Substitutions in a nanobody directed at a bacterial response regulator

The target is a two-component system response regulator from Verrucomicrobiota, or possibly one domain of it: MAHILIIDDDPGVRGVLKAMLERAGYDVAAGGGGVEGLKLAHARRPDLVLLDIEMPGMNGFDVCSLIKTDTALASVPVVIMTGRPIAGVPARAQAVGAVDLLAKPFERDSLLRKVGAYLAGGVAGR

The starting binder is a nanobody (VHH): QVQLQESGGGLVQAGGSLRLSCAASGITFSTHVLAWYRQTPGKQRERIAIIFPSGDTIYVDSVKGRFTISRDDAKNTMYLQMNSLIPEDTAVYYCNLISLNGYGYRRFWGRGTQVTVSS

Structure prediction before any mutation:
């Protein structure tokens, strides 16, 4: 049904998110870094991107900027994920055009409710 | 002052080839993401190819296998090799530098070069 792209360098996080979302009935692709994730987005345009910010090489803020500067991808909702809710992160997420910021670790039911809301309207859930 | 200038555009028959170049002054390419965009009249600019400082590349499906983006950071020049051209490739082609800093981005554009592919 909806196609979700996960971009996260942690294979454990990718595996858990992919399993949760597939079990919920979503089609899921997962990339381990920014370049791989962008290639996956071009191969099949996602309906939602879940994007880790703490990645070696290209950080998630820069990945989001590259998505939003591409006419073919700019309307795709991007949700930034972080395990470190430090000062300035929400403002940076907004500045690069992310629709929301999610703290790790995730609770399954809360994550699935928020994903459903992002796909329905692109508006951040609480 | 940053200036980007494309060259190598022109008229070519379908099936032909062109090589576009982009040279820069006022900024070095070596740490920045570079891209080629194209625009037909009445449509938004489309990013068709991107090249990273690492040399990694990404292409849109409409040009994969036909176009090759490359960079020569020592010469501060980017290229687009365009093979097997079709009339649908007719557009103004723009060089673009994307400067990323984690807070957002700055973009620098060339003036554009016309490519016209006749049937």
């Amino acid at each position: 049904m909806a196609h979700i792209l996960i971009i996260d360098d942690d294979p454990g996080v990718r595996g858990v998110l992919k399993a949760m979302l597939e079990r919920a009935g979503y089609d899921v692709a997962a990339g381990g870094g920014g370049v791989e994730g962008l290639k996956l987005a071009h191969a099949r345009r996602p309906d939602l991107v879940l994007l880790d910010i703490e990645m070696p090489g290209m950080n998630g803020f820069d990945v989001c900027s590259l998505i939003k500067t591409d006419t073919a991808l700019a309307s795709v909702p991007v949700v930034i994920m972080t395990g470190r809710p430090i000062a300035g992160v929400p403002a940076r997420a907004q500045a690069v055009g992310a629709v929301d910021l999610l703290a790790k670790p995730f609770e399954r039911d809360s994550l699935l409710r928020k994903v459903g809301a992002y796909l329905a309207g692109g508006v951040a859930g609480r | 002052q940053v200036q980007l200038q494309e060259s190598g555009g022109g008229l070519v028959q379908a099936g032909g080839s062109l090589r576009l170049s982009c040279a820069a002054s006022g900024i070095t390419f070596s740490t920045h993401v570079l891209a080629w965009y194209r625009q037909t009249p009445g449509k938004q600019r489309e990013r068709i190819a991107i090249i990273f400082p690492s040399g990694d590349t990404i292409y849109v499906d409409s040009v994969k296998g036909r176009f090759t983006i490359s960079r020569d950071d020592a010469k501060n020049t980017m290229y687009l090799q365009m093979n097997s051209l079709i009339p649908e490739d007719t557009a103004v082609y723009y060089c673009n530098l994307i400067s990323l800093n984690g807070y957002g981005y700055r973009r620098f554009w060339g003036r554009g070069t016309q490519v016209t592919v006749s049937s």

The site is largely helical. It includes target residues V35, L38, K39 and H42, a stretch running from M58 through D62, S65 and L66 to T69, D70 and T71, and also R92. Numbering is sequential along each chain and follows no antibody scheme. All structures and binding outcomes here come from computation, and none from experiment.

In the starting model, the binder's framework meets the target around T69 to T71, CDR2 covers the patch around V35 and L38, and CDR3 lies along the D62 to T69 helix and reaches R92. Each mutant is made from, and compared with, the best design so far, which we call the reference.

We begin with L100→R in CDR3, where the binder's leucine rests against target D62 and L66. The substitution is predicted to be strongly damaging, and the mutant cannot be placed reliably on the target. Arginine might seem a good partner for D62, but its long, charged side chain probably fits poorly beside the nonpolar L66.

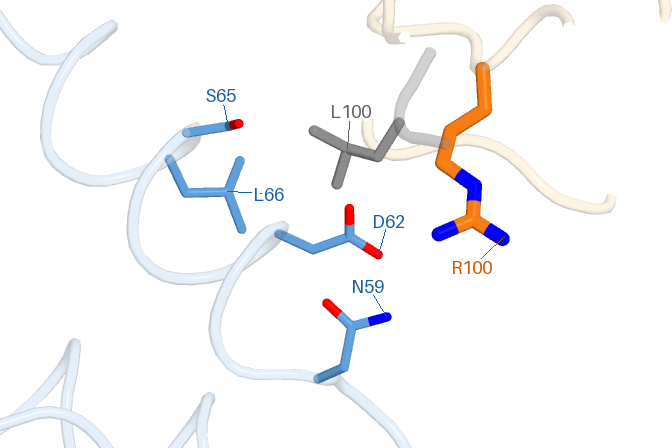
L100→R laid onto the reference pose near target N59, D62, S65 and L66, with the old side chain gray, the new one orange and target residues blue. These views use one predicted model apiece and draw its polar contacts as dashes; the text goes by what most predictions agree on, which may be fewer bonds.

L100→V puts a smaller hydrophobic residue in place of the same leucine, beside target D62 and L66. The predicted effect is negative. The binding geometry is uncertain, so we can only infer that valine, shorter and branched close to the backbone, fails to fill the space that leucine occupies.

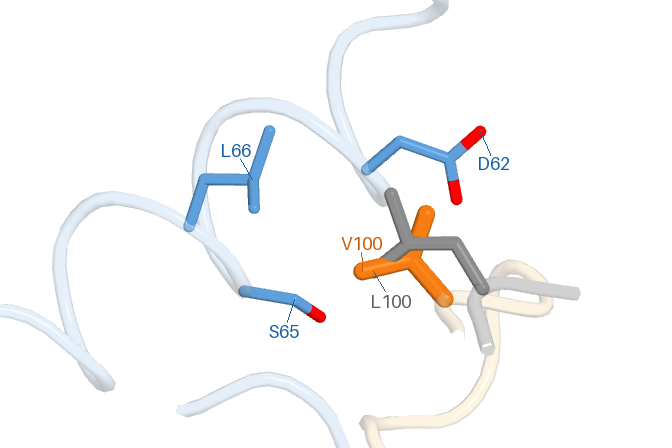
L100→V with target D62, S65 and L66.

L100→M offers target D62 and L66 a flexible, unbranched side chain instead of leucine. This mutant is predicted to bind more weakly. Methionine touches both residues and adds target S65, but binder I98 loses its contact with L66. Hydrophobicity alone seems insufficient here, and leucine's shape may let its neighbors pack better.

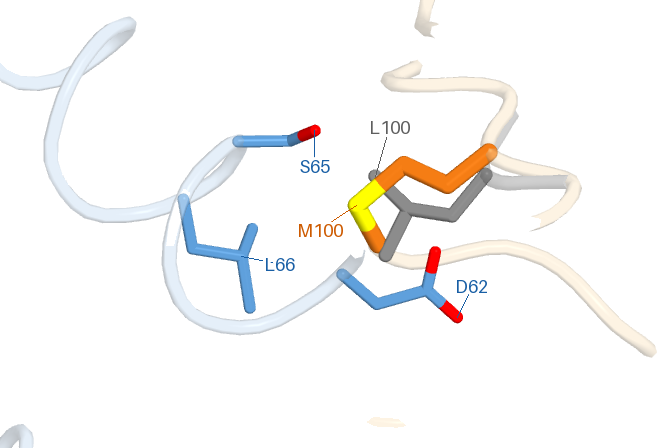
L100→M with target D62, S65 and L66.

In CDR2, I58→Y replaces an isoleucine that lies against target L38, K39 and H42. The predicted effect is strongly negative, and no dependable model of the complex emerges. A plausible explanation is that the aromatic ring is too bulky to sit so close to the target helix.

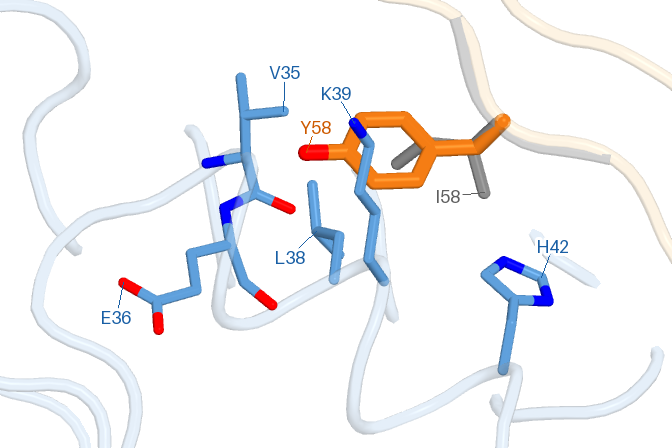
I58→Y superimposed on the reference pose, with target V35, E36, L38, K39 and H42.

Nearby, D56→S changes a CDR2 aspartate that touches target V35. The mutant is predicted to bind far more weakly, and its position on the target is unresolved. Serine gives up both reach and negative charge in the vicinity of target K39, and either loss could matter.

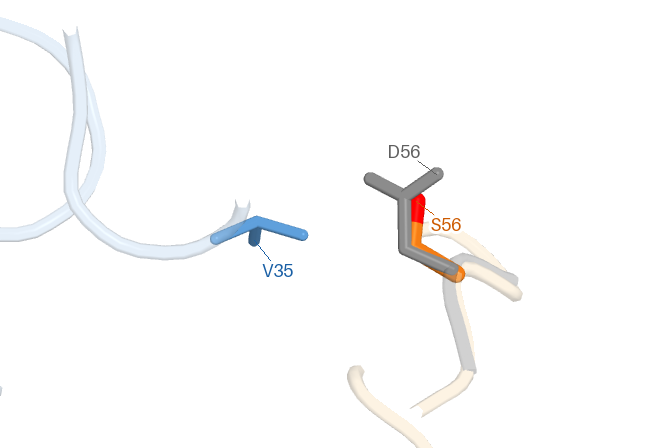
D56→S laid onto the reference pose, beside target V35.

S99→R alters a CDR3 serine that has no stable contact with the target. The substitution is predicted to be advantageous, and this mutant replaces the starting design as the reference. Arginine makes no stable contact either, so direct interactions do not explain the gain.

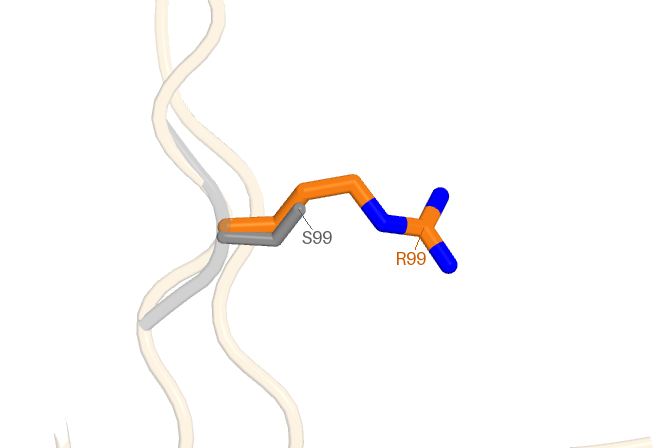
S99→R, with no target residue near enough to show.

With R99 in place, L100→M is tried again on the leucine that meets target D62 and L66. It is now predicted to be strongly damaging. As before, methionine adds target S65 while binder I98 loses L66. An extra contact at the substituted position can evidently come with a cost elsewhere.

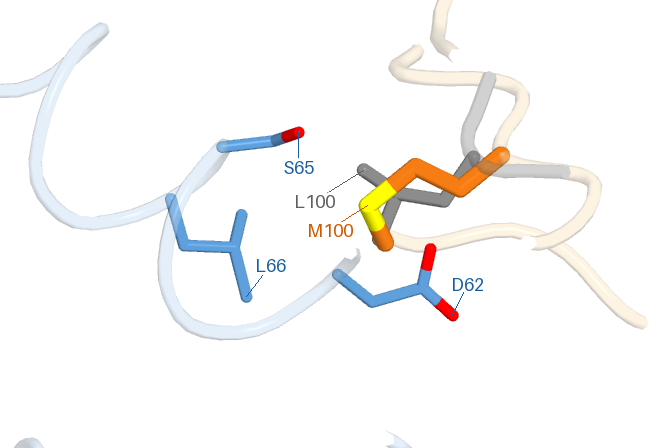
L100→M in the R99 background, with target D62, S65 and L66.

G102→N adds a polar side chain to a CDR3 glycine whose backbone hydrogen-bonds to target D62. The predicted effect is strongly negative, and the model settles on no clear binding arrangement. Glycine permits close approaches and backbone angles that are difficult for other residues, and the loop may depend on one of these properties.

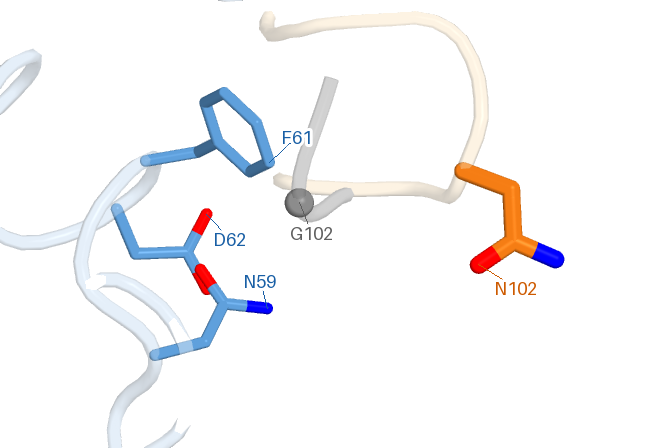
G102→N superimposed on the reference pose, with target N59, F61 and D62.

G102→A adds only a methyl group to that glycine next to target D62. This mutant is also predicted to bind far more weakly, again without a trustworthy placement. Such a response to so small an addition suggests that the difficulty lies in having a side chain at all.

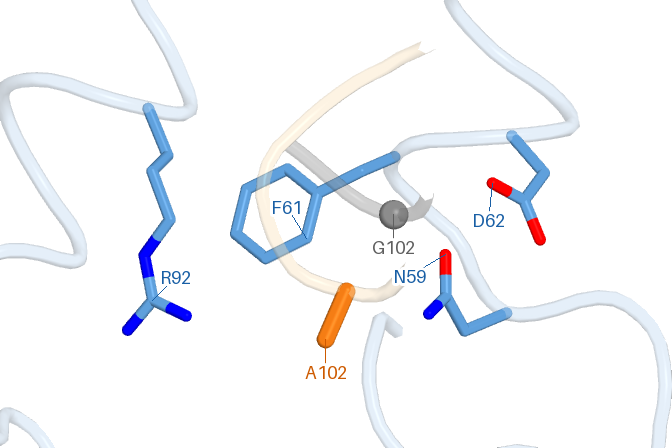
G102→A with target N59, F61, D62 and R92.

Back in CDR2, S54→T modifies a serine that makes no persistent target contact. The predicted effect is positive, so T54 joins R99 in the reference. Threonine also stays off the target, leaving the result unexplained by contacts. Its branching might steady the loop, but that is conjecture.

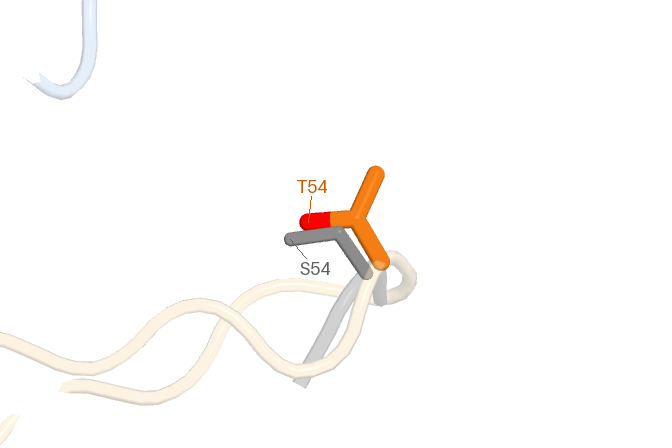
S54→T, with no target residue close enough to draw.

R107→Q replaces a CDR3 arginine that leans on target T69 and hydrogen-bonds to its backbone. The mutant is predicted to bind more tightly and becomes the reference. Glutamine keeps the packing against T69 but drops the hydrogen bond. Perhaps a shorter, neutral side chain is less costly to immobilize and remove from water, which could outweigh the lost bond.

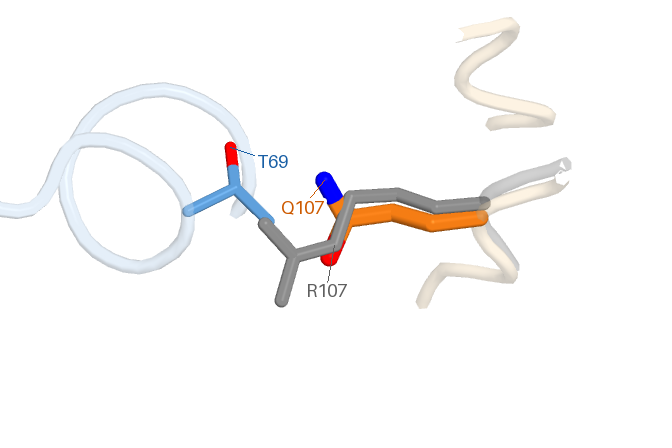
R107→Q beside target T69.

G102→K introduces a long, positive side chain at the binder glycine, whose backbone bonds to both target D62 and R92 in the current reference. The substitution is predicted to be strongly damaging. Lysine keeps the backbone bond to R92 and lies against that residue, but the bond to D62 disappears. Charge repulsion from R92 may contribute, although crowding or distortion of the loop would better account for asparagine and alanine as well.

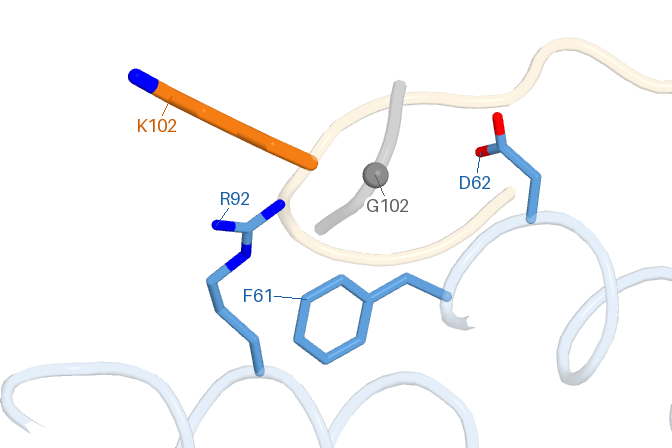
G102→K with target F61, D62 and R92.

Y105→I exchanges a CDR3 tyrosine that contacts target S65 and T69 for a branched aliphatic residue. This is predicted to be advantageous, and I105 is carried into the reference. Isoleucine retains those contacts and also reaches target D62 and L66, probably because a compact side chain can settle closer to the helix. The rest of the interface adjusts. Binder D56 now meets target K39 in a salt bridge, and binder L100 gains target M58. Meanwhile, binder F52 and L100 lose target L66, and binder Q44 loses target T71. The benefit may come from this whole rearrangement.

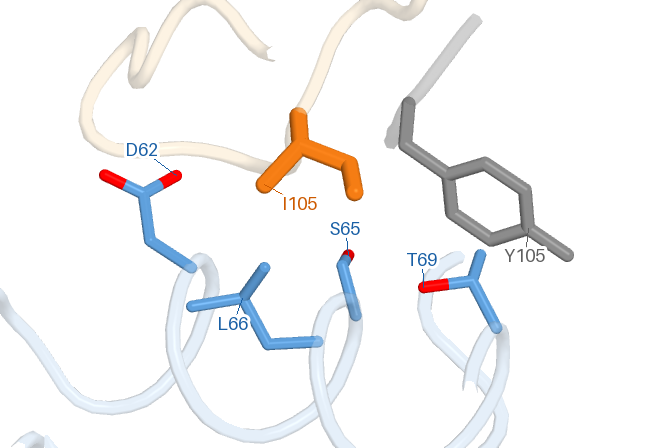
Y105→I with target D62, S65, L66 and T69.

Y103→H changes a CDR3 tyrosine that lies against target R92 and hydrogen-bonds to it through the binder backbone. The substitution is predicted to be tolerated, with essentially no change, and the reference keeps tyrosine. Histidine preserves both interactions, suggesting that a smaller ring can do the same job.

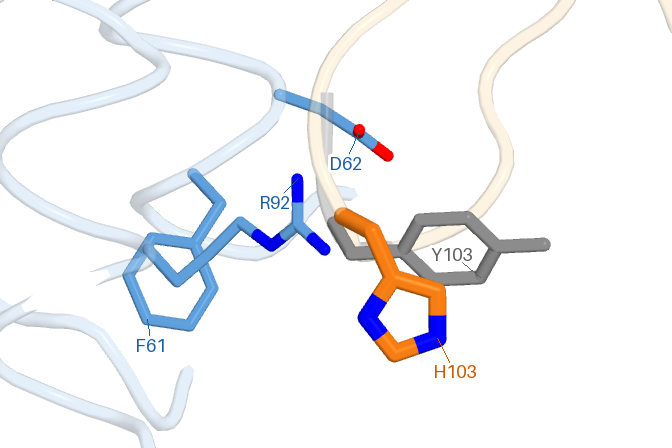
Y103→H with target F61, D62 and R92.

Y103→F removes the hydroxyl from the same tyrosine beside target R92. The predicted effect is about neutral, so the reference again stays. Phenylalanine still rests on R92, although the backbone hydrogen bond is no longer seen. Taken with histidine, this suggests that a flat ring against the arginine is enough.

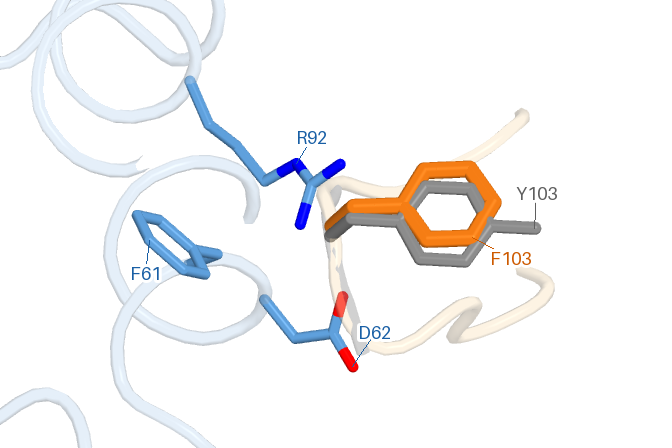
Y103→F with target F61, D62 and R92.

The best design overall is S54→T + S99→R + Y105→I + R107→Q. It is predicted to bind much more tightly than the starting nanobody, and its interface is modelled with confidence.

Its sequence is: QVQLQESGGGLVQAGGSLRLSCAASGITFSTHVLAWYRQTPGKQRERIAIIFPTGDTIYVDSVKGRFTISRDDAKNTMYLQMNSLIPEDTAVYYCNLIRLNGYGIRQFWGRGTQVTVSS

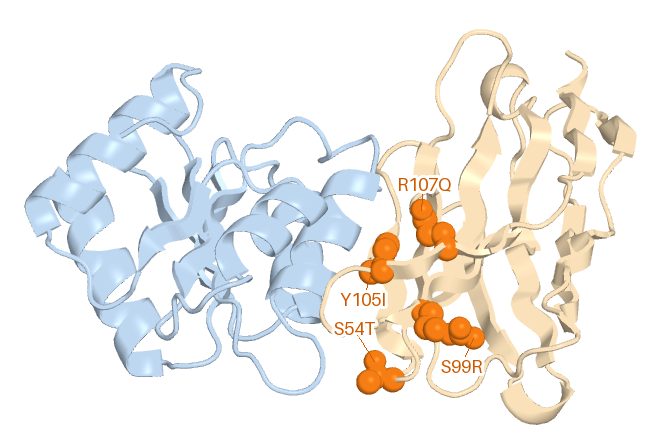
The whole final complex, with the target pale blue, the binder pale orange and the side chains that differ from the start as orange spheres.

For this target, the predictions favor a CDR3 that fits closely along the D62 to T69 helix using aliphatic side chains: binder I98 on target L66, L100 on M58 and D62, and I105 across D62, S65, L66 and T69. The backbone also takes part, with binder N101, G102 and G104 hydrogen-bonding to target D62, and G102 to N59 as well. At binder position 103, tyrosine, histidine and phenylalanine all suit target R92, while at 107 glutamine is preferred to arginine against target T69.

In CDR2, the favored design places the aromatic F52 on target V35, L38 and M58, the compact I58 on L38, K39 and H42, and the acidic D56 by V35 and K39. Framework residues Y37, R45 and R47 supply polar bonds around target T69 to T71, including a salt bridge from R47 to D70, though no mutant tests them. Binder T54 and R99 are favored despite having no stable target contact. The predictions argue against adding a side chain at binder G102, changing the shape or charge of L100, enlarging I58 to tyrosine, or trimming D56 to serine.